# Substitutions in a minibinder against the HTH-type transcriptional repressor of iron proteins A

The starting design is a 66-residue minibinder that lays its first and third helices against the HTH-type transcriptional repressor of iron proteins A, from Pseudomonadota. Every structure here, and every gain, loss or neutral effect, is a computational estimate rather than a measurement.

Target sequence: MENLHLPVSQDARIRQLMEQMLAEPANKRTQAQWAQHIGMSTRSLSRTLQQQLGMSFGHWRRQLHVMLALQRLTQGVSVQSVALDLGYESASGFVTMFRKAVGKPPARYLAEKAAGGPLPSAPIAM

Starting design: PKLSFQDISKEAFDVIFNDPKPESAKEMYRALQKFVKEHDPEDFSEAEKKMIKVFFTVLQFFIRNQ

Modelled complex:
């Protein structure tokens, strides 16, 4: 399971990037296209993200998407609607991303974490 | 010195994803309320304001024991 967090930066260009990605969560710009959009080389963007946030662009975007997904899922929005809002072509693509980032599918995560207790009972111990 | 936004957001994410029990979520919710009260709202960027709203929404879900 990844150490999930979404750090923020004092760098004005990274702040601008985060704000624009939050405003356009379905935007499919690549890292190179985002770097160009904010006036940075791709290498400079990667270095700045690693130095200031401790993660790659792709990891950072996944954390941003997970945060937005959790907000909507906990408000009762369907997985299909959330996937579309975040720019995924299908619910399965979104579920795959969520599982990789969180370690389990959205429905299971919400059910297990909302139970508020220890880990679920062991699988059939036979 | 005051907790930074990065410090409180790291704590909130940790509770949400690793230990979202109602008791832990309630503690985190109150810590976040205190953090917001200790800061001028104009000190937050739009991204930070959005993250704070997300934290409250998700923590409230776990407090309600759904």

On the binder's first helix, Phe5, Gln6 and Phe13 follow the target's N-terminal loop, from Leu4 to Val8. Binder Phe17 sits among target Leu4, Val66, Leu70, Val102 and Tyr109. The third helix begins beside target Met18 and Glu19, then runs along the target helix bearing Met67, Leu70, Gln71 and Thr74, presenting its own Met51, Val54, Val58 and Phe61.

1. This mutant combines Q6N and P20A. Binder Gln6 touches target Pro7 and hydrogen-bonds to the Val8 backbone, while Pro20, in a binder loop, rests on target Lys113. Relative to the starting design, predicted binding improves, and the mutant becomes the incumbent, the best design so far and the basis for further substitutions. Asn6 keeps both contacts. Ala20 only grazes Lys113, but the backbone of binder Asn18 now hydrogen-bonds to that lysine, and binder Pro22 reaches target Gly116. The loop may have settled differently, though neither substitution can be credited alone.

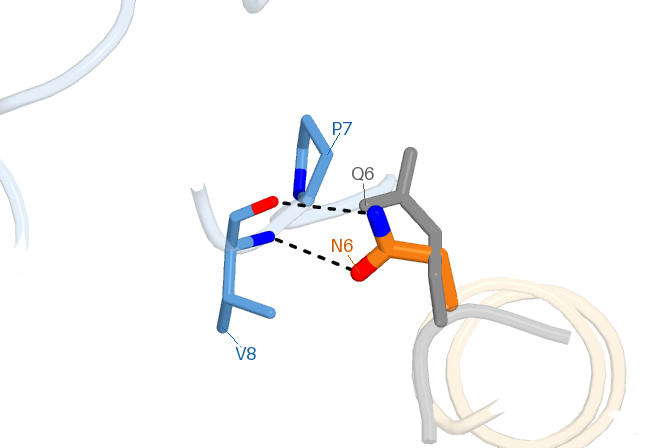
Q6N beside target Pro7 and Val8, with the old side chain gray, the new one orange and target residues blue. Dashes in these pictures mark polar contacts in a single prediction; the text goes by what most predictions agree on, which may be fewer bonds.

2. I16F changes a first-helix isoleucine whose backbone hydrogen-bonds to target Tyr109. The substitution improves modelled binding and joins the incumbent. Phe16 retains the hydrogen bond and also reaches target Leu70. The added nonpolar contact probably outweighs losses elsewhere, including a hydrogen bond from binder Lys50 to target Gln71.

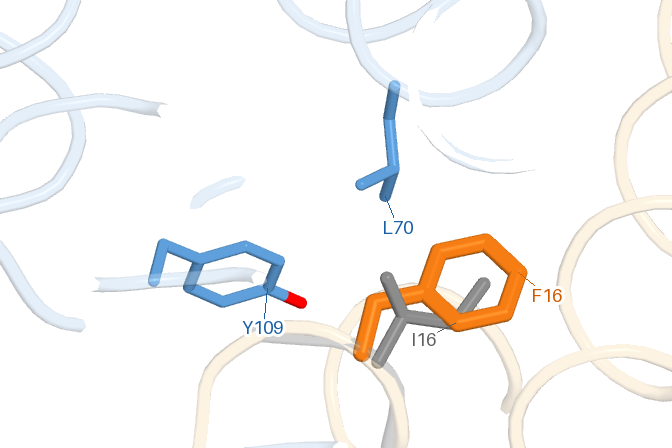
I16F with target Leu70 and Tyr109.

3. F61E replaces a third-helix ring lying against target Thr74 and Leu110. Introducing it sharply lowers predicted affinity, so the incumbent stands. Glu61 still meets Thr74 but loses Leu110. A carboxylate is costly to withdraw from water and is probably a poor cover for this partly nonpolar patch.

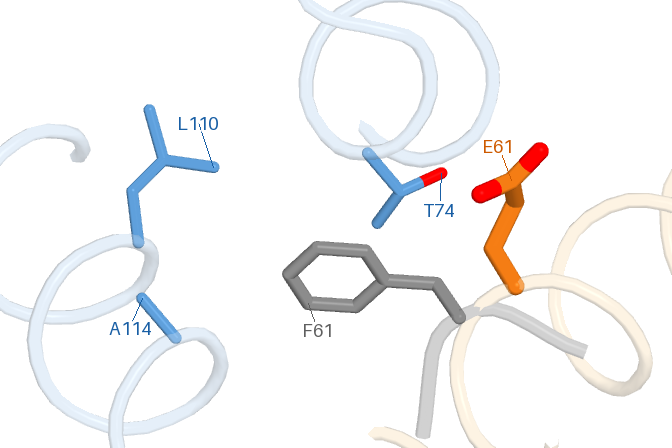
F61E with target Thr74, Leu110 and Ala114.

4. A47I enlarges an alanine that touches target Met18 near the start of the third helix. Judged against the incumbent, it confers essentially no change in computed binding and is not kept. Ile47 reaches target Val8, Met18, Glu19, Leu22 and Trp60, but binder Met51 loses its contact with Met18. The extra bulk may simply trade one interaction for others.

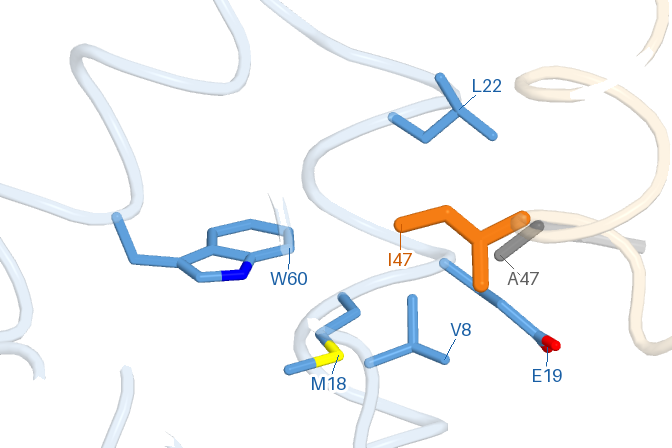
A47I with target Val8, Met18, Glu19, Leu22 and Trp60.

5. N6Q restores the original glutamine where binder Asn6 meets target Pro7 and the Val8 backbone. Carrying it, the binder is expected to attach about as firmly, and Asn6 stays. Gln6 keeps the hydrogen bond while giving up Pro7, which suggests that either amide serves here.

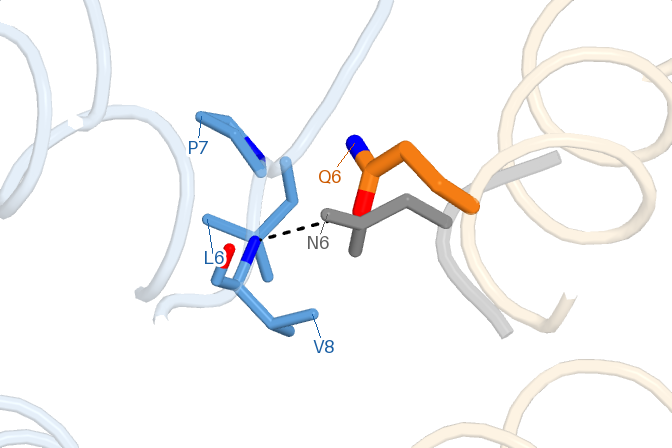
N6Q with target Leu6, Pro7 and Val8.

6. E48R reverses the charge of a third-helix glutamate resting against target Val8. This mutant is predicted to engage the target less strongly than the incumbent and is set aside. Arg48 merely brushes target Val8 and Gln10. Looser packing may be responsible, although the charge could also matter.

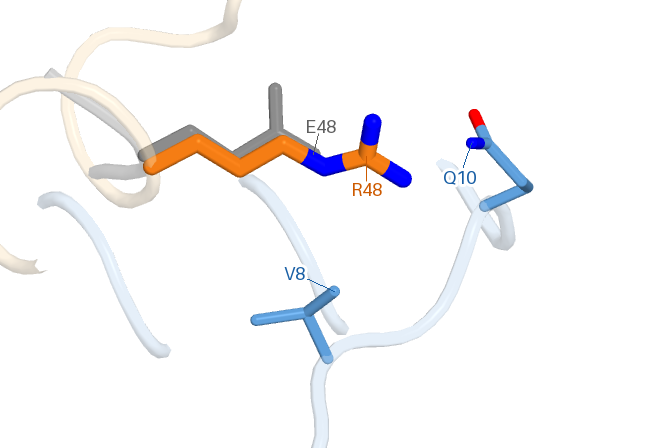
E48R with target Val8 and Gln10.

7. F61L puts leucine in place of the binder ring covering target Thr74 and Leu110. Relative to the incumbent, predicted binding deteriorates greatly, so Phe61 remains. The mutant cannot be placed reliably on the target, leaving no contacts to interpret. Together with F61E, this suggests that the position needs the ring's size or shape as well as its hydrophobicity.

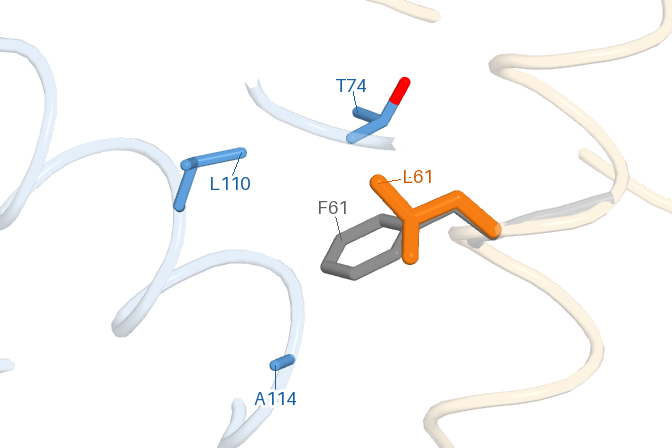
F61L laid onto the incumbent's pose, with target Thr74, Leu110 and Ala114.

8. F5W and A47M enlarge binder residues that touch target Val8 and Met18, respectively. The pair impairs modelled binding and is dropped. Trp5 keeps Val8 and hydrogen-bonds to the target's Leu6 backbone, while Met47 reaches target Leu6, Leu22 and Trp60. However, binder Met51 loses target Met18, and binder Phe61 loses target Leu110. The added bulk may disturb established packing, but either substitution could be responsible.

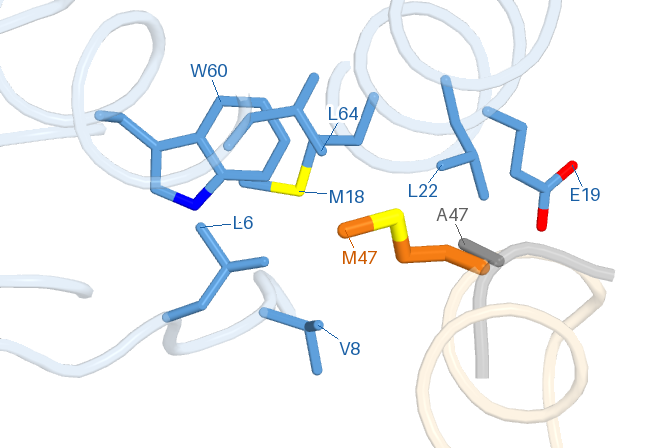
A47M with target Leu6, Val8, Met18, Glu19, Leu22, Trp60 and Leu64.

9. N6E swaps an acid for the binder amide that meets target Pro7 and the Val8 backbone. Introducing it leaves predicted affinity about level, and the incumbent stands. Glu6 finds no lasting partner, while binder Lys50 regains its hydrogen bond to target Gln71. The bond from position 6 thus appears dispensable, or at least replaceable.

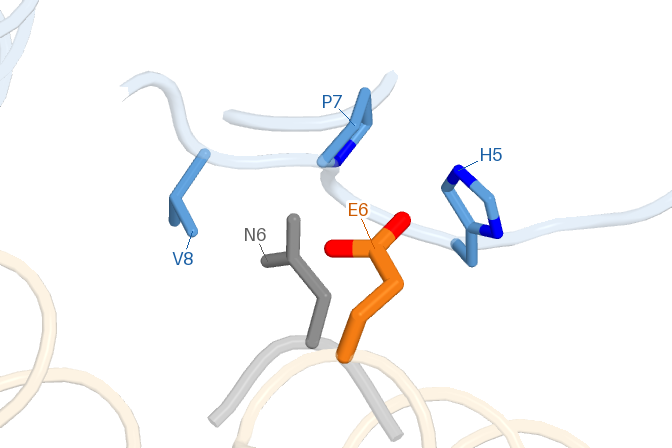
N6E with target His5, Pro7 and Val8.

10. S45N and E46D alter the entry to the third helix, where binder Ser45 grazes target Arg15 and Glu19, and binder Glu46 lies against Glu19. Judged against the incumbent, they confer much weaker computed binding and are discarded. Asn45 contacts both target residues more fully, but Asp46 puts its negative charge close to that of Glu19. Repulsion is a plausible cause, as is losing a serine that may cap the helix.

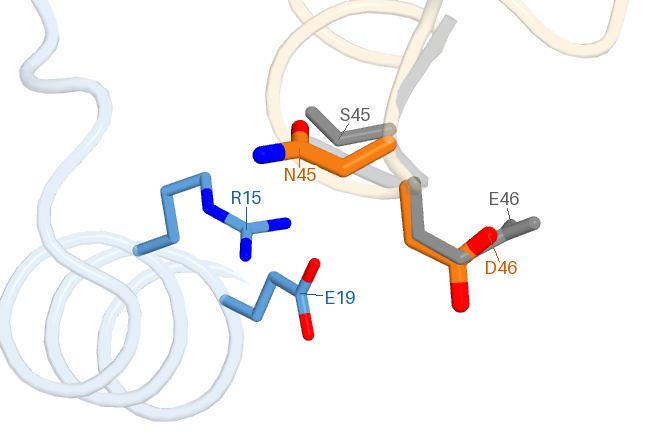
S45N and E46D with target Arg15 and Glu19.

11. N6M and S45D replace the binder amide beside target Pro7 and Val8 and the loop serine near target Arg15 and Glu19. Carrying both, the binder is expected to attach far less firmly, and neither is kept. No dependable arrangement of the complex emerges, so contacts cannot explain the loss. Asp45 might be repelled by Glu19, but the methionine's effect is not separated from it.

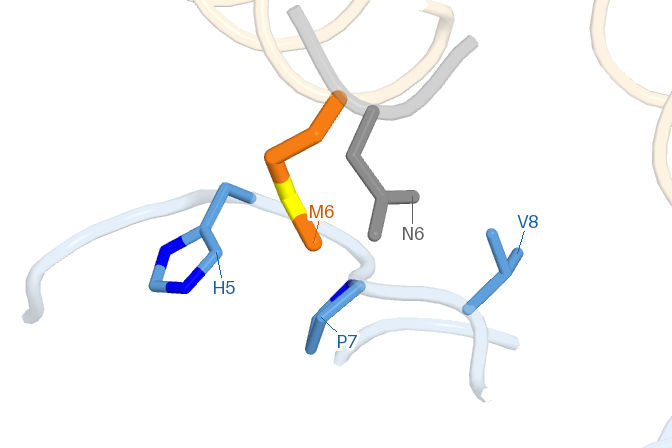
N6M with target His5, Pro7 and Val8.

12. F62V shrinks a third-helix residue that leans on target Lys113. The mutant is predicted to engage the target about as strongly as the incumbent, which keeps Phe62. Val62 hardly reaches the lysine, so that contact apparently contributes little, in contrast to those of neighboring Phe61.

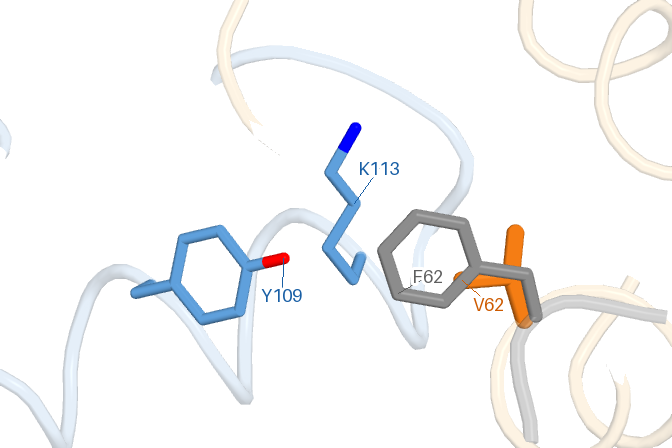
F62V with target Tyr109 and Lys113.

13. V54I adds one carbon to a third-helix valine set against target Met67 and Gln71. Relative to the incumbent, modelled binding improves, and this mutant takes its place. Ile54 has the same partners as the valine. It probably fills the space between them more snugly while preserving the branched, nonpolar shape.

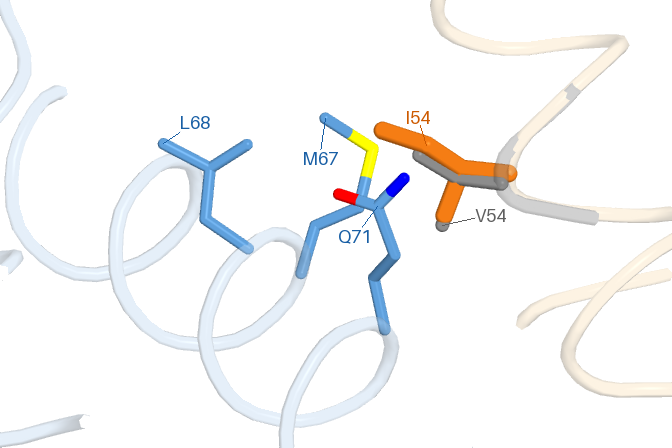
V54I with target Met67, Leu68 and Gln71.

14. V58I makes the same substitution one turn farther along, where the valine touches target Leu70. It does not appreciably move predicted binding, so Val58 stays. Ile58 keeps Leu70 and adds target Gln71; the site seems to have room for the extra carbon without rewarding it.

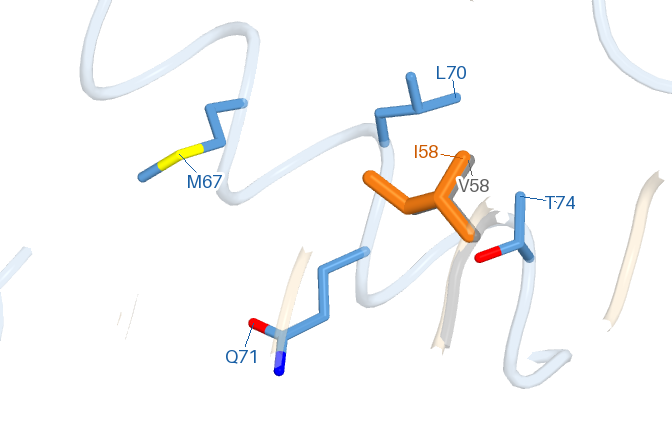
V58I with target Met67, Leu70, Gln71 and Thr74.

15. A20P returns proline to the binder loop, where Ala20 now has no consistent target partner. Introducing it keeps computed affinity about the same, and Ala20 is retained. Pro20 meets target Pro118, and the backbone of binder Val15 hydrogen-bonds to target Lys113. Each substitution from the first mutant has now been reversed without clear cost, albeit in later backgrounds, so the source of that gain remains unresolved.

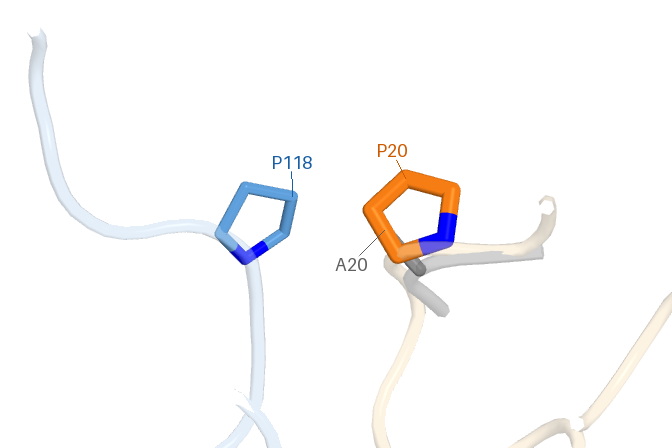
A20P with target Pro118.

16. F55Y adds a hydroxyl to a third-helix ring that only skims target Met67. Judged against the incumbent, it confers no real change in predicted binding and is not adopted. Tyr55 lies more fully against Met67, but this contact is perhaps too peripheral to matter.

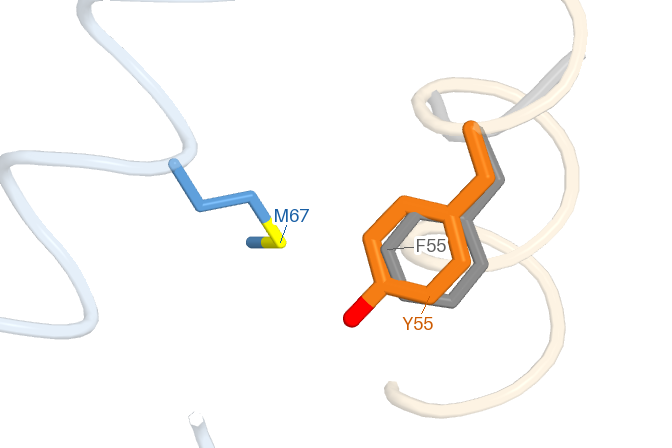
F55Y with target Met67.

17. N6I and F17V change two first-helix residues: Asn6, beside target Pro7 and Val8, and Phe17, among target Leu4, Val66, Leu70, Val102 and Tyr109. The mutant is modelled to engage the target far less strongly, and the incumbent stands. Ile6 shifts to target Ser9 and Gln10, Val17 retains only Leu4 and Val102, and binder Phe13 and Met51 both lose target Leu6. An underfilled hydrophobic pocket is a likely cause, though N6I may share the blame.

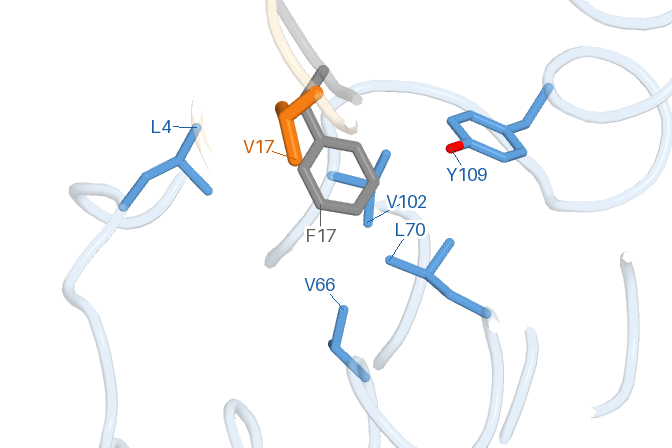
F17V with target Leu4, Val66, Leu70, Val102 and Tyr109.

The best design overall is mutant 13, which carries Q6N, I16F, P20A and V54I. It is predicted to bind far better than the starting design, and its interface is modelled with confidence.

Final design: PKLSFNDISKEAFDVFFNDAKPESAKEMYRALQKFVKEHDPEDFSEAEKKMIKIFFTVLQFFIRNQ

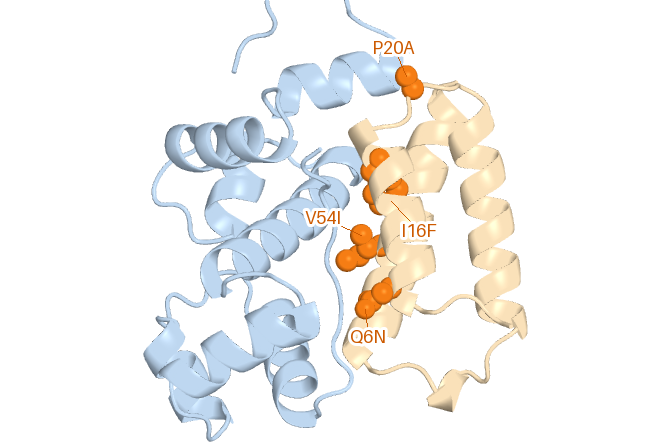
The whole final complex, with the target pale blue, the binder pale orange and side chains that differ from the start as orange spheres.

Against this target, the predictions favor a closely fitted nonpolar face across two helices. On the binder's first helix, they favor phenylalanine at 16, reaching target Leu70. Binder Phe13 and Phe17 also make broad hydrophobic contacts, although neither is tested alone. On the third helix, they favor isoleucine at 54, against target Met67 and Gln71, and phenylalanine at 61, against target Thr74 and Leu110. Binder Met51, never varied, bridges the target's loop and helices.

Binder position 6 accepts asparagine, glutamine or glutamate, and the single substitutions tried at 20, 47, 55, 58 and 62 make little predicted difference, even when they add contacts. The predictions disfavor leucine or glutamate at 61 and arginine at 48. Less certainly, because the evidence comes from paired substitutions, they also argue against shrinking Phe17, enlarging 5 and 47 together, placing a nonpolar residue at 6, or disturbing binder Ser45 and Glu46, particularly in ways that bring negative charge nearer target Glu19.